Designing a minibinder against a bacterial nucleotidyltransferase family protein

The target is a bacterial protein of the nucleotidyltransferase family, and the chain shown may be a single domain of it.

Target sequence: MNPAECIREHMPELRDEYLVSKIGIFGSYARGEANNASDVDVLVEFSRPVDLFHFISLQERLAEILGRKVDLATPRALKPLIKDQILREVLYL

The binder is a helical miniprotein of 79 residues.

Starting design: SSSSEAKEIKKLFRKAIRLYRKLLRAMKDEEEKRELEELFKMAVKRFERLFEAGNYEEVLSLMRKAYNYLEEQLAELQQ

Computed backbone of the complex, before any changes:
């Protein structure tokens, strides 16, 4: 299964119901190093402020769409040490 | 029973607050902390609105998910 294609297929729902303005895949899936047990690292930006319940609901919905665990992050929450690396490798959808 | 649900919700809310504070103390990055604080602050407002409106089933579901999320995040930091 291709996580990027799965997410892209659901983009209208993510945009309209989950307030996603920008979304991408990073980490092992972006580097081509993932296996069937790998978590999917997802970077997201929202069109307006959201609460923790919303953030968790999005993470769960993405996990449903992808059939595996999703580690959801925002650019603001990325640690400075690895932020440049992640932003260079992210595959925006 | 709505009284039983309300008691369970309040218990979960107090547990979530304690876990949230524990997680903040364990976190090292100030921007990551600020992001979590903003997310949680807004979630508390939504919790209060739903609880006052008597939407106990929805609130209970959301609180269980939030508790599990916070617990997982803390466990990942302690690895």
């Amino acid at each position: 299964m291709n996580p990027a294609e799965c997410i892209r297929e659901h983009m209208p729902e993510l945009r309209d119901e989950y307030l996603v303005s920008k979304i991408g895949i990073f980490g092992s899936y972006a580097r081509g190093e993932a296996n069937n047990a790998s978590d999917v690292d997802v970077l997201v930006e929202f069109s307006r402020p959201v609460d923790l319940f919303h953030f968790i609901s999005l993470q769960e919905r993405l996990a449903e769409i992808l059939g595996r665990k999703v580690d959801l992050a925002t650019p603001r929450a990325l640690k400075p040490l690895i932020k440049d690396q992640i932003l260079r490798e992210v595959l925006y959808l | 029973s709505s009284s039983s649900e309300a008691k369970e919700i309040k218990k979960l809310f107090r547990k979530a607050i304690r876990l949230y504070r524990k997680l903040l103390r364990a976190m090292k990055d100030e921007e990551e902390k600020r992001e979590l604080e903003e997310l949680f602050k807004m979630a508390v407002k939504r919790f209060e609105r739903l609880f006052e409106a008597g939407n106990y089933e929805e609130v209970l579901s959301l609180m269980r998910k939030a508790y599990n999320y916070l617990e997982e995040q803390l466990a990942e930091l302690q690895q």

Every structure and binding outcome here comes from computer prediction, and none has been measured in an experiment.

The site has a hydrophobic stretch, where the target's L52, F53, F55 and I56 lie on a helix following the loop residues P49, V50 and D51. To one side are its T74, R76, A77, K79 and P80, and elsewhere its charged E60, K69 and D71. The binder meets this surface mainly with its second and third helices. Mutations always refer to the binder, and each variant is built on and compared with the current lead, initially the starting design.

The first variant combines F40Y and A43L in helix 2. Predicted binding is greatly reduced, and the binder can no longer be placed reliably. F40 only grazes the target's L52, while A43 sits against the target's L52 and F53. Leucine may be too bulky there, although the added hydroxyl at 40 could also contribute.

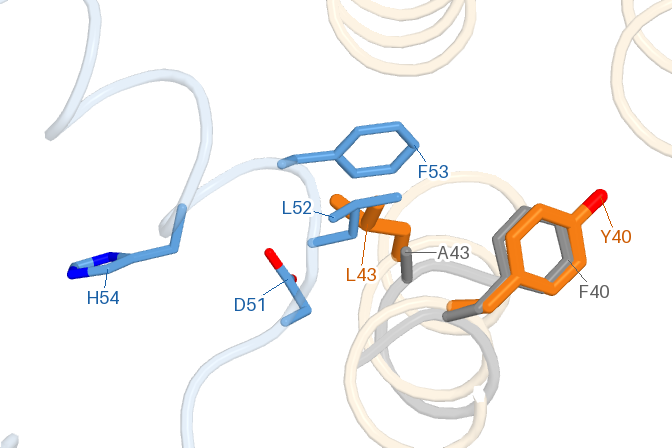
A43L and F40Y overlaid on the earlier pose near target D51, L52, F53 and H54, with old side chains gray, new ones orange and target residues blue. Dashes in these pictures mark polar contacts in a single prediction; the text follows the consensus of the predictions, so the two can differ.

Next come D29L, in the loop before helix 2, and E52K, within that helix. Computed binding goes up, and this variant becomes the current lead. L29 rests against the target's K79, where the aspartate met P80, and binder E31 trades its salt bridge to target R76 for contact with A77 and P80. Leucine may suit the lysine's hydrocarbon stem. Binder position 52 makes no lasting contact, but an indirect effect remains possible.

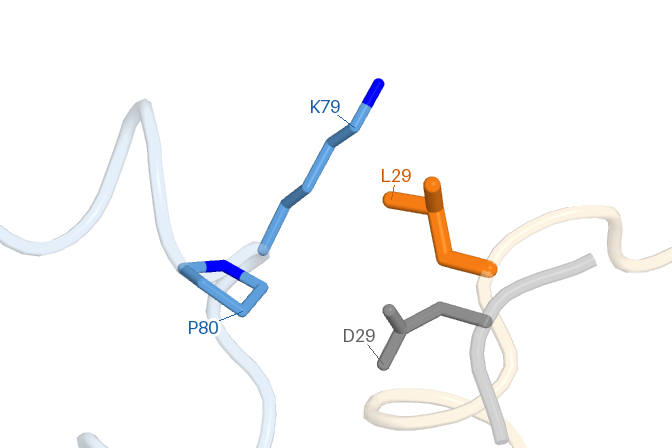
D29L beside target K79 and P80.

With E38D and E76L, predicted binding is essentially unchanged, so the lead stays. D38 forms a salt bridge with the target's R76, which E38 only brushes in this lead. In helix 3, L76 gives up both an attraction to target K69 and a repulsion from target D71. These gains and losses may cancel.

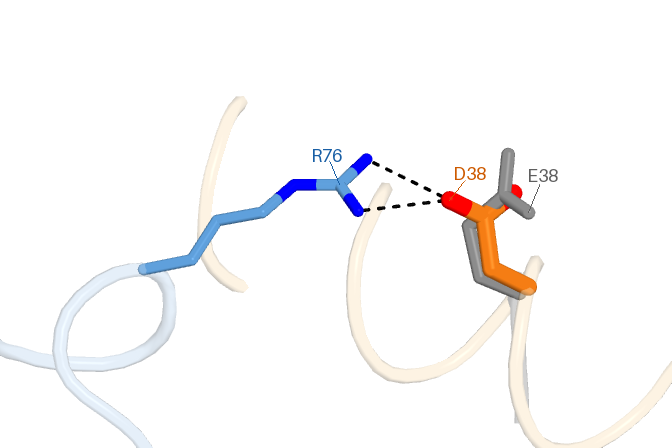
E38D beside target R76.

The variant E38M, F47Y and L62M also leaves computed binding about level and is set aside. M38 remains marginal to the target's R76, while Y47 and M62 keep their predecessors' contacts with target F53. The rim around that ring seems to accept conservative exchanges.

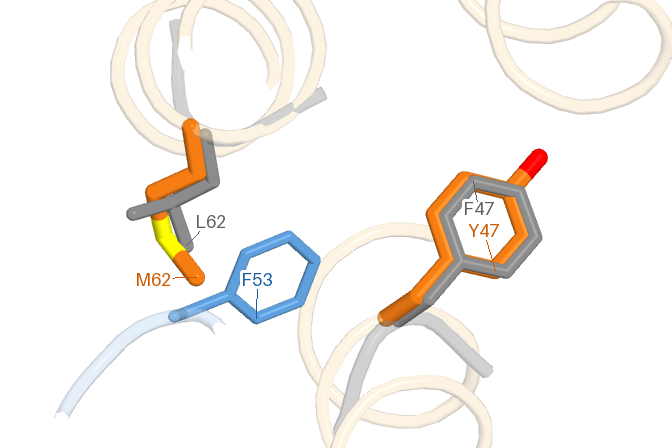
L62M and F47Y around target F53.

Combining E35A, L39M and M42R sends computed binding far down, with no dependable docking. In the lead, E35 hydrogen-bonds to the target's T74 and pairs with its R76. L39 nestles among target V50, D51, L52 and F55, making a backbone hydrogen bond to L52, and M42 covers target P49, V50 and D51. Reshaping this largely nonpolar fit and adding a charge could be costly, but no single mutation can be blamed.

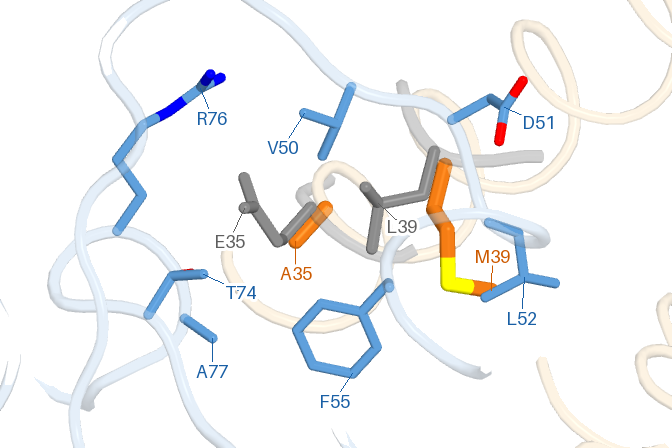
L39M and E35A overlaid on the earlier pose near target V50, D51, L52, F55, T74, R76 and A77.

For E31K with E72Q, predicted binding is sharply reduced. K31 keeps the glutamate's contacts with target A77 and P80, whereas Q72 loses a salt bridge to target K69. That loss may matter, as may bringing a positive charge near the target's R76 and K79.

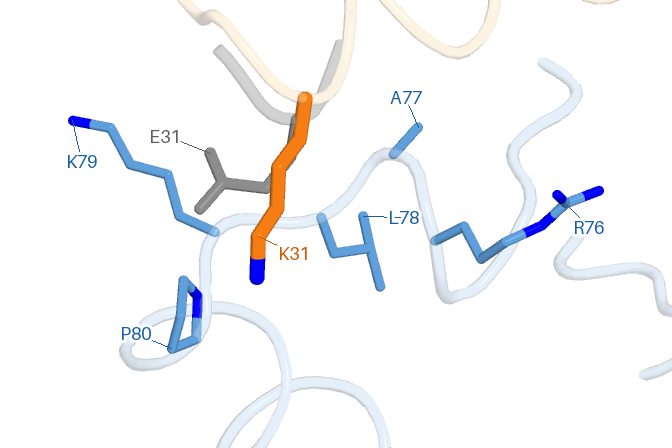
E31K near target R76, A77, K79 and P80.

A43L paired with A66S brings a large drop in computed binding, and the complex becomes uncertain. Both alanines lie against the target's F53. Serine puts a polar group beside that ring, and the recurrence of A43L strengthens the suspicion that position 43 has little room.

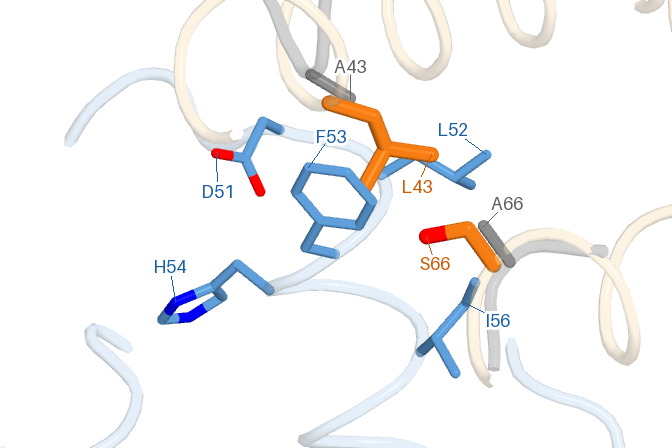
A43L and A66S overlaid on the earlier pose near target L52, F53 and I56.

In helix 3, L62V and Y69W reduce predicted binding. V62 still touches the target's F53, and W69, like the tyrosine, lies on target L52 and I56. The contacts do not explain the decline, though a shorter branch or a wider ring might fit less closely.

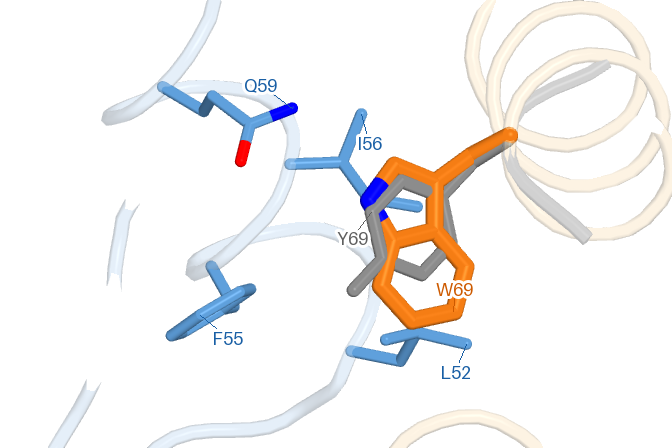
Y69W beside target L52, F55, I56 and Q59.

With L39V and K65D, computed binding falls steeply and no binding mode is reliable. Valine is shorter than leucine and less favorable in a helix, so it may underfill the space by target L52 and F55. Aspartate at 65 replaces the salt-bridge partner of target E60 with a like charge. Either could be responsible.

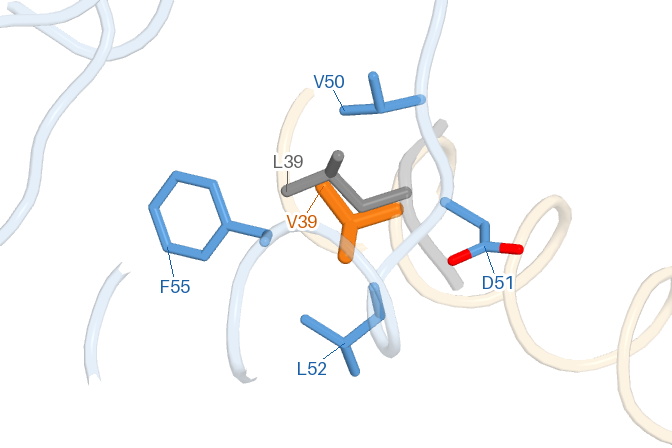
L39V overlaid on the earlier pose near target V50, D51, L52 and F55.

The pair E32M and L70Y greatly reduces predicted binding, again leaving the placement unresolved. E32 only skims the target's A77, and L70 its L52, so the old contacts say little. The larger tyrosine might crowd the interface or the binder's own helices.

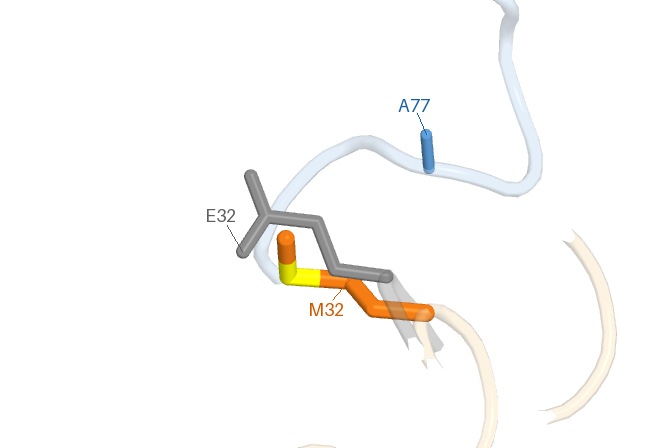
E32M beside target A77.

L29I and A43Y together take computed binding far down, without a trustworthy complex. Isoleucine is a modest change beside the target's K79. Tyrosine at 43 is much larger than the alanine facing target L52 and F53, making crowding the likelier cause.

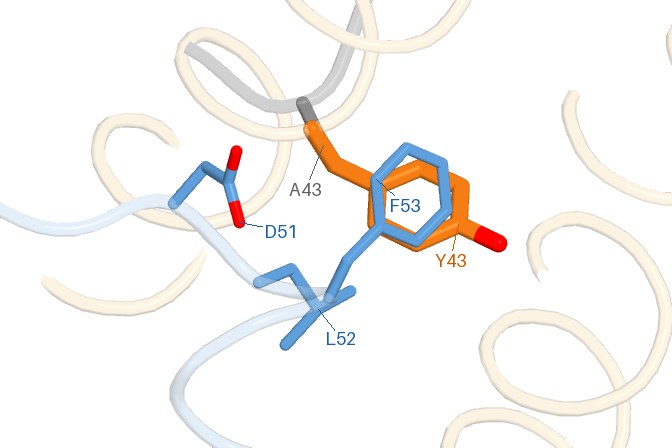
A43Y overlaid on the earlier pose near target D51, L52 and F53.

With E32R and M63L, predicted binding is improved, and both pass into a new lead. R32 settles against the target's A77, while L63 touches target F53 more lightly than the methionine did. Binder E31 leaves A77 and P80 and regains its salt bridge with target R76. The benefit may come from this rearrangement or from leucine's fit within the binder.

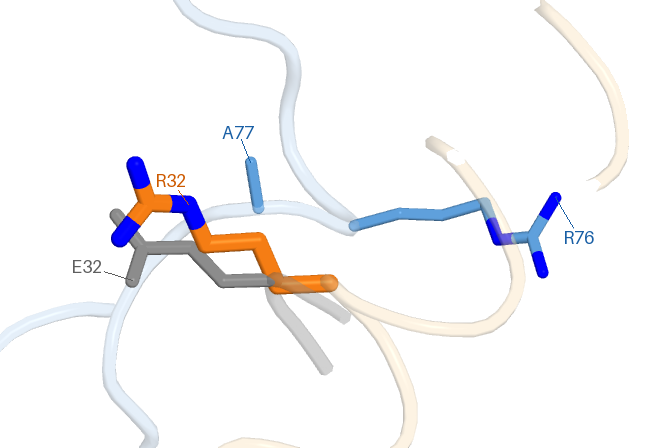
E32R near target R76 and A77.

The next variant carries E31G, E35V and F47Y. Computed binding goes up, and it takes over as the current lead. G31 gives up the salt bridge to target R76. V35 loses the hydrogen bond to target T74 but lies against R76 and A77. Y47 only grazes target F53, and contact with target F55 passes from binder Y69 to L39. A compact nonpolar group may suit the arginine's stem and the alanine, though the credit cannot be divided.

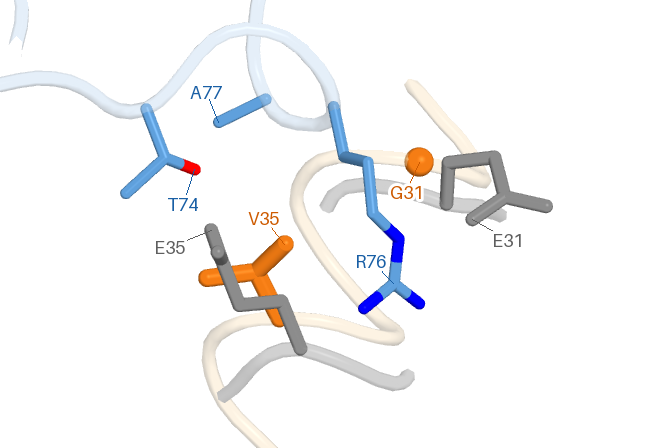
E35V and E31G near target T74, R76 and A77.

R32Y, L63F and E72D strongly reduce predicted binding, and the docking becomes unreliable. Rings replace side chains beside the target's A77 and at the edge of its F53, where they may be too bulky. E72 has no persistent target contact in this lead.

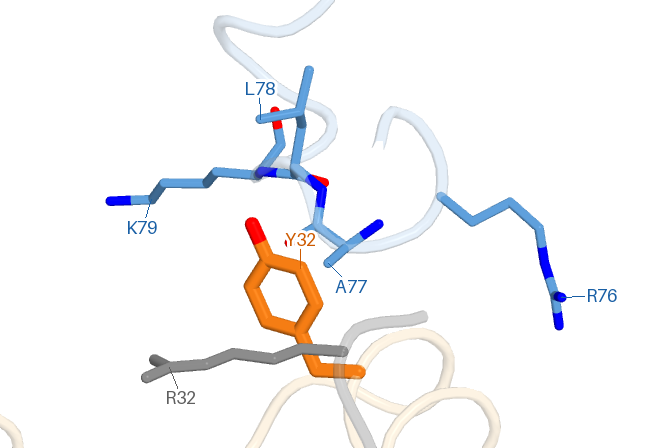
R32Y overlaid on the earlier pose near target R76, A77, L78 and K79.

For R34E, V35E and L62Y, computed binding goes down a long way. E34 finds no partner, where the arginine brushed target R76. The restored E35 touches target A77 but recovers neither its earlier hydrogen bond nor its contact with R76. Y62 still meets target F53. This fits a preference for valine at 35, without isolating it.

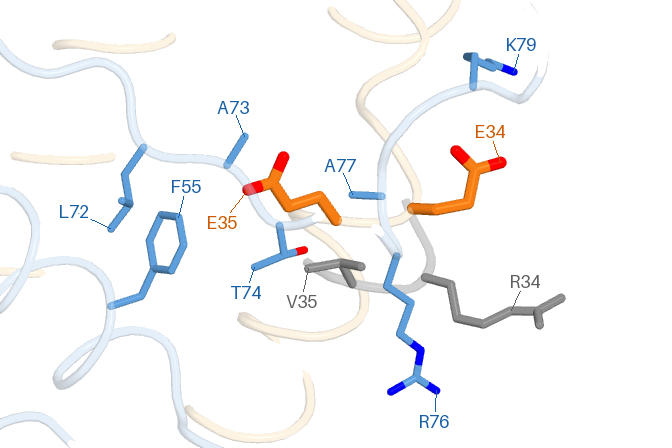
V35E and R34E near target T74, R76 and A77.

Under E38R and A43G, predicted binding is reduced. In this lead E38 forms a salt bridge with the target's R76, and the arginine replacing it makes no stable contact. G43 only brushes target D51, L52 and F53. Alanine's methyl group probably fills useful space and steadies the helix, though the lost charge pair may also count.

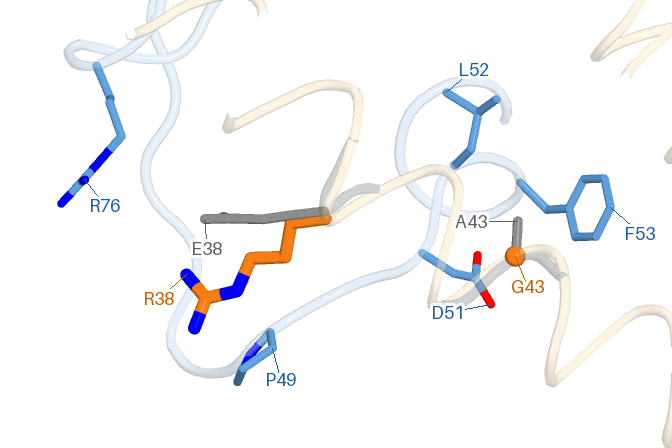
A43G and E38R near target D51, L52, F53 and R76.

L19I and R32A leave predicted binding about unchanged, and the lead is kept. Position 19, in helix 1, has no consistent target contact. A32 still meets the target's A77, and binder L70 gains contact with target L52. The arginine's charge therefore seems dispensable.

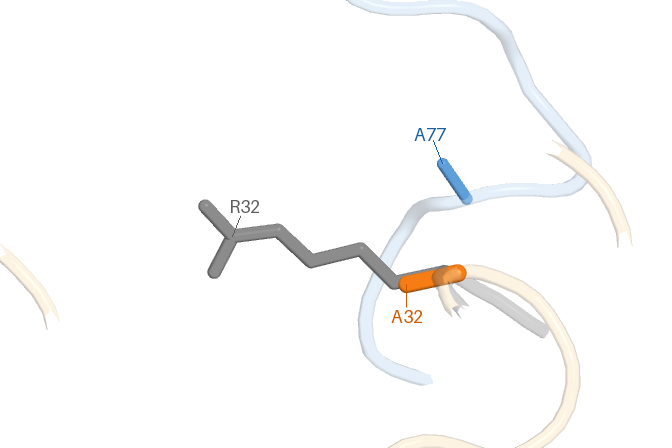
R32A beside target A77.

The best design overall carries D29L, E31G, E32R, E35V, F47Y, E52K and M63L. Its predicted binding is greatly improved over the start, and its modelled interface is confident.

Final design: SSSSEAKEIKKLFRKAIRLYRKLLRAMKLEGRKRVLEELFKMAVKRYERLFKAGNYEEVLSLLRKAYNYLEEQLAELQQ

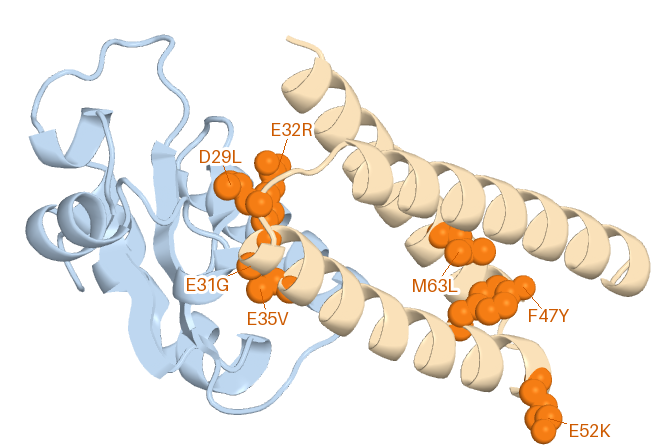
The final complex, with the target pale blue, the binder pale orange and side chains that differ from the start as orange spheres.

Because the mutations come in groups, the preferences at single positions are inferences. The predictions favor a close nonpolar fit around the target's V50, L52, F53 and I56, supplied by binder L39, M42, A43, L62, A66 and Y69. Alanine is favored at 43, where variants with larger or smaller residues all fare worse, while methionine is tolerated at 62. Around this center, the predictions favor keeping complementary charges: binder E38 with target R76, R46 with target D51, and K65 with target E60. Along the target's R76, A77 and K79, they favor nonpolar contact from binder L29 and V35, with arginine or alanine at 32. They disfavor extra bulk at 43, new rings at the interface margins, shortening L39, and like charges facing the target's E60 or R76.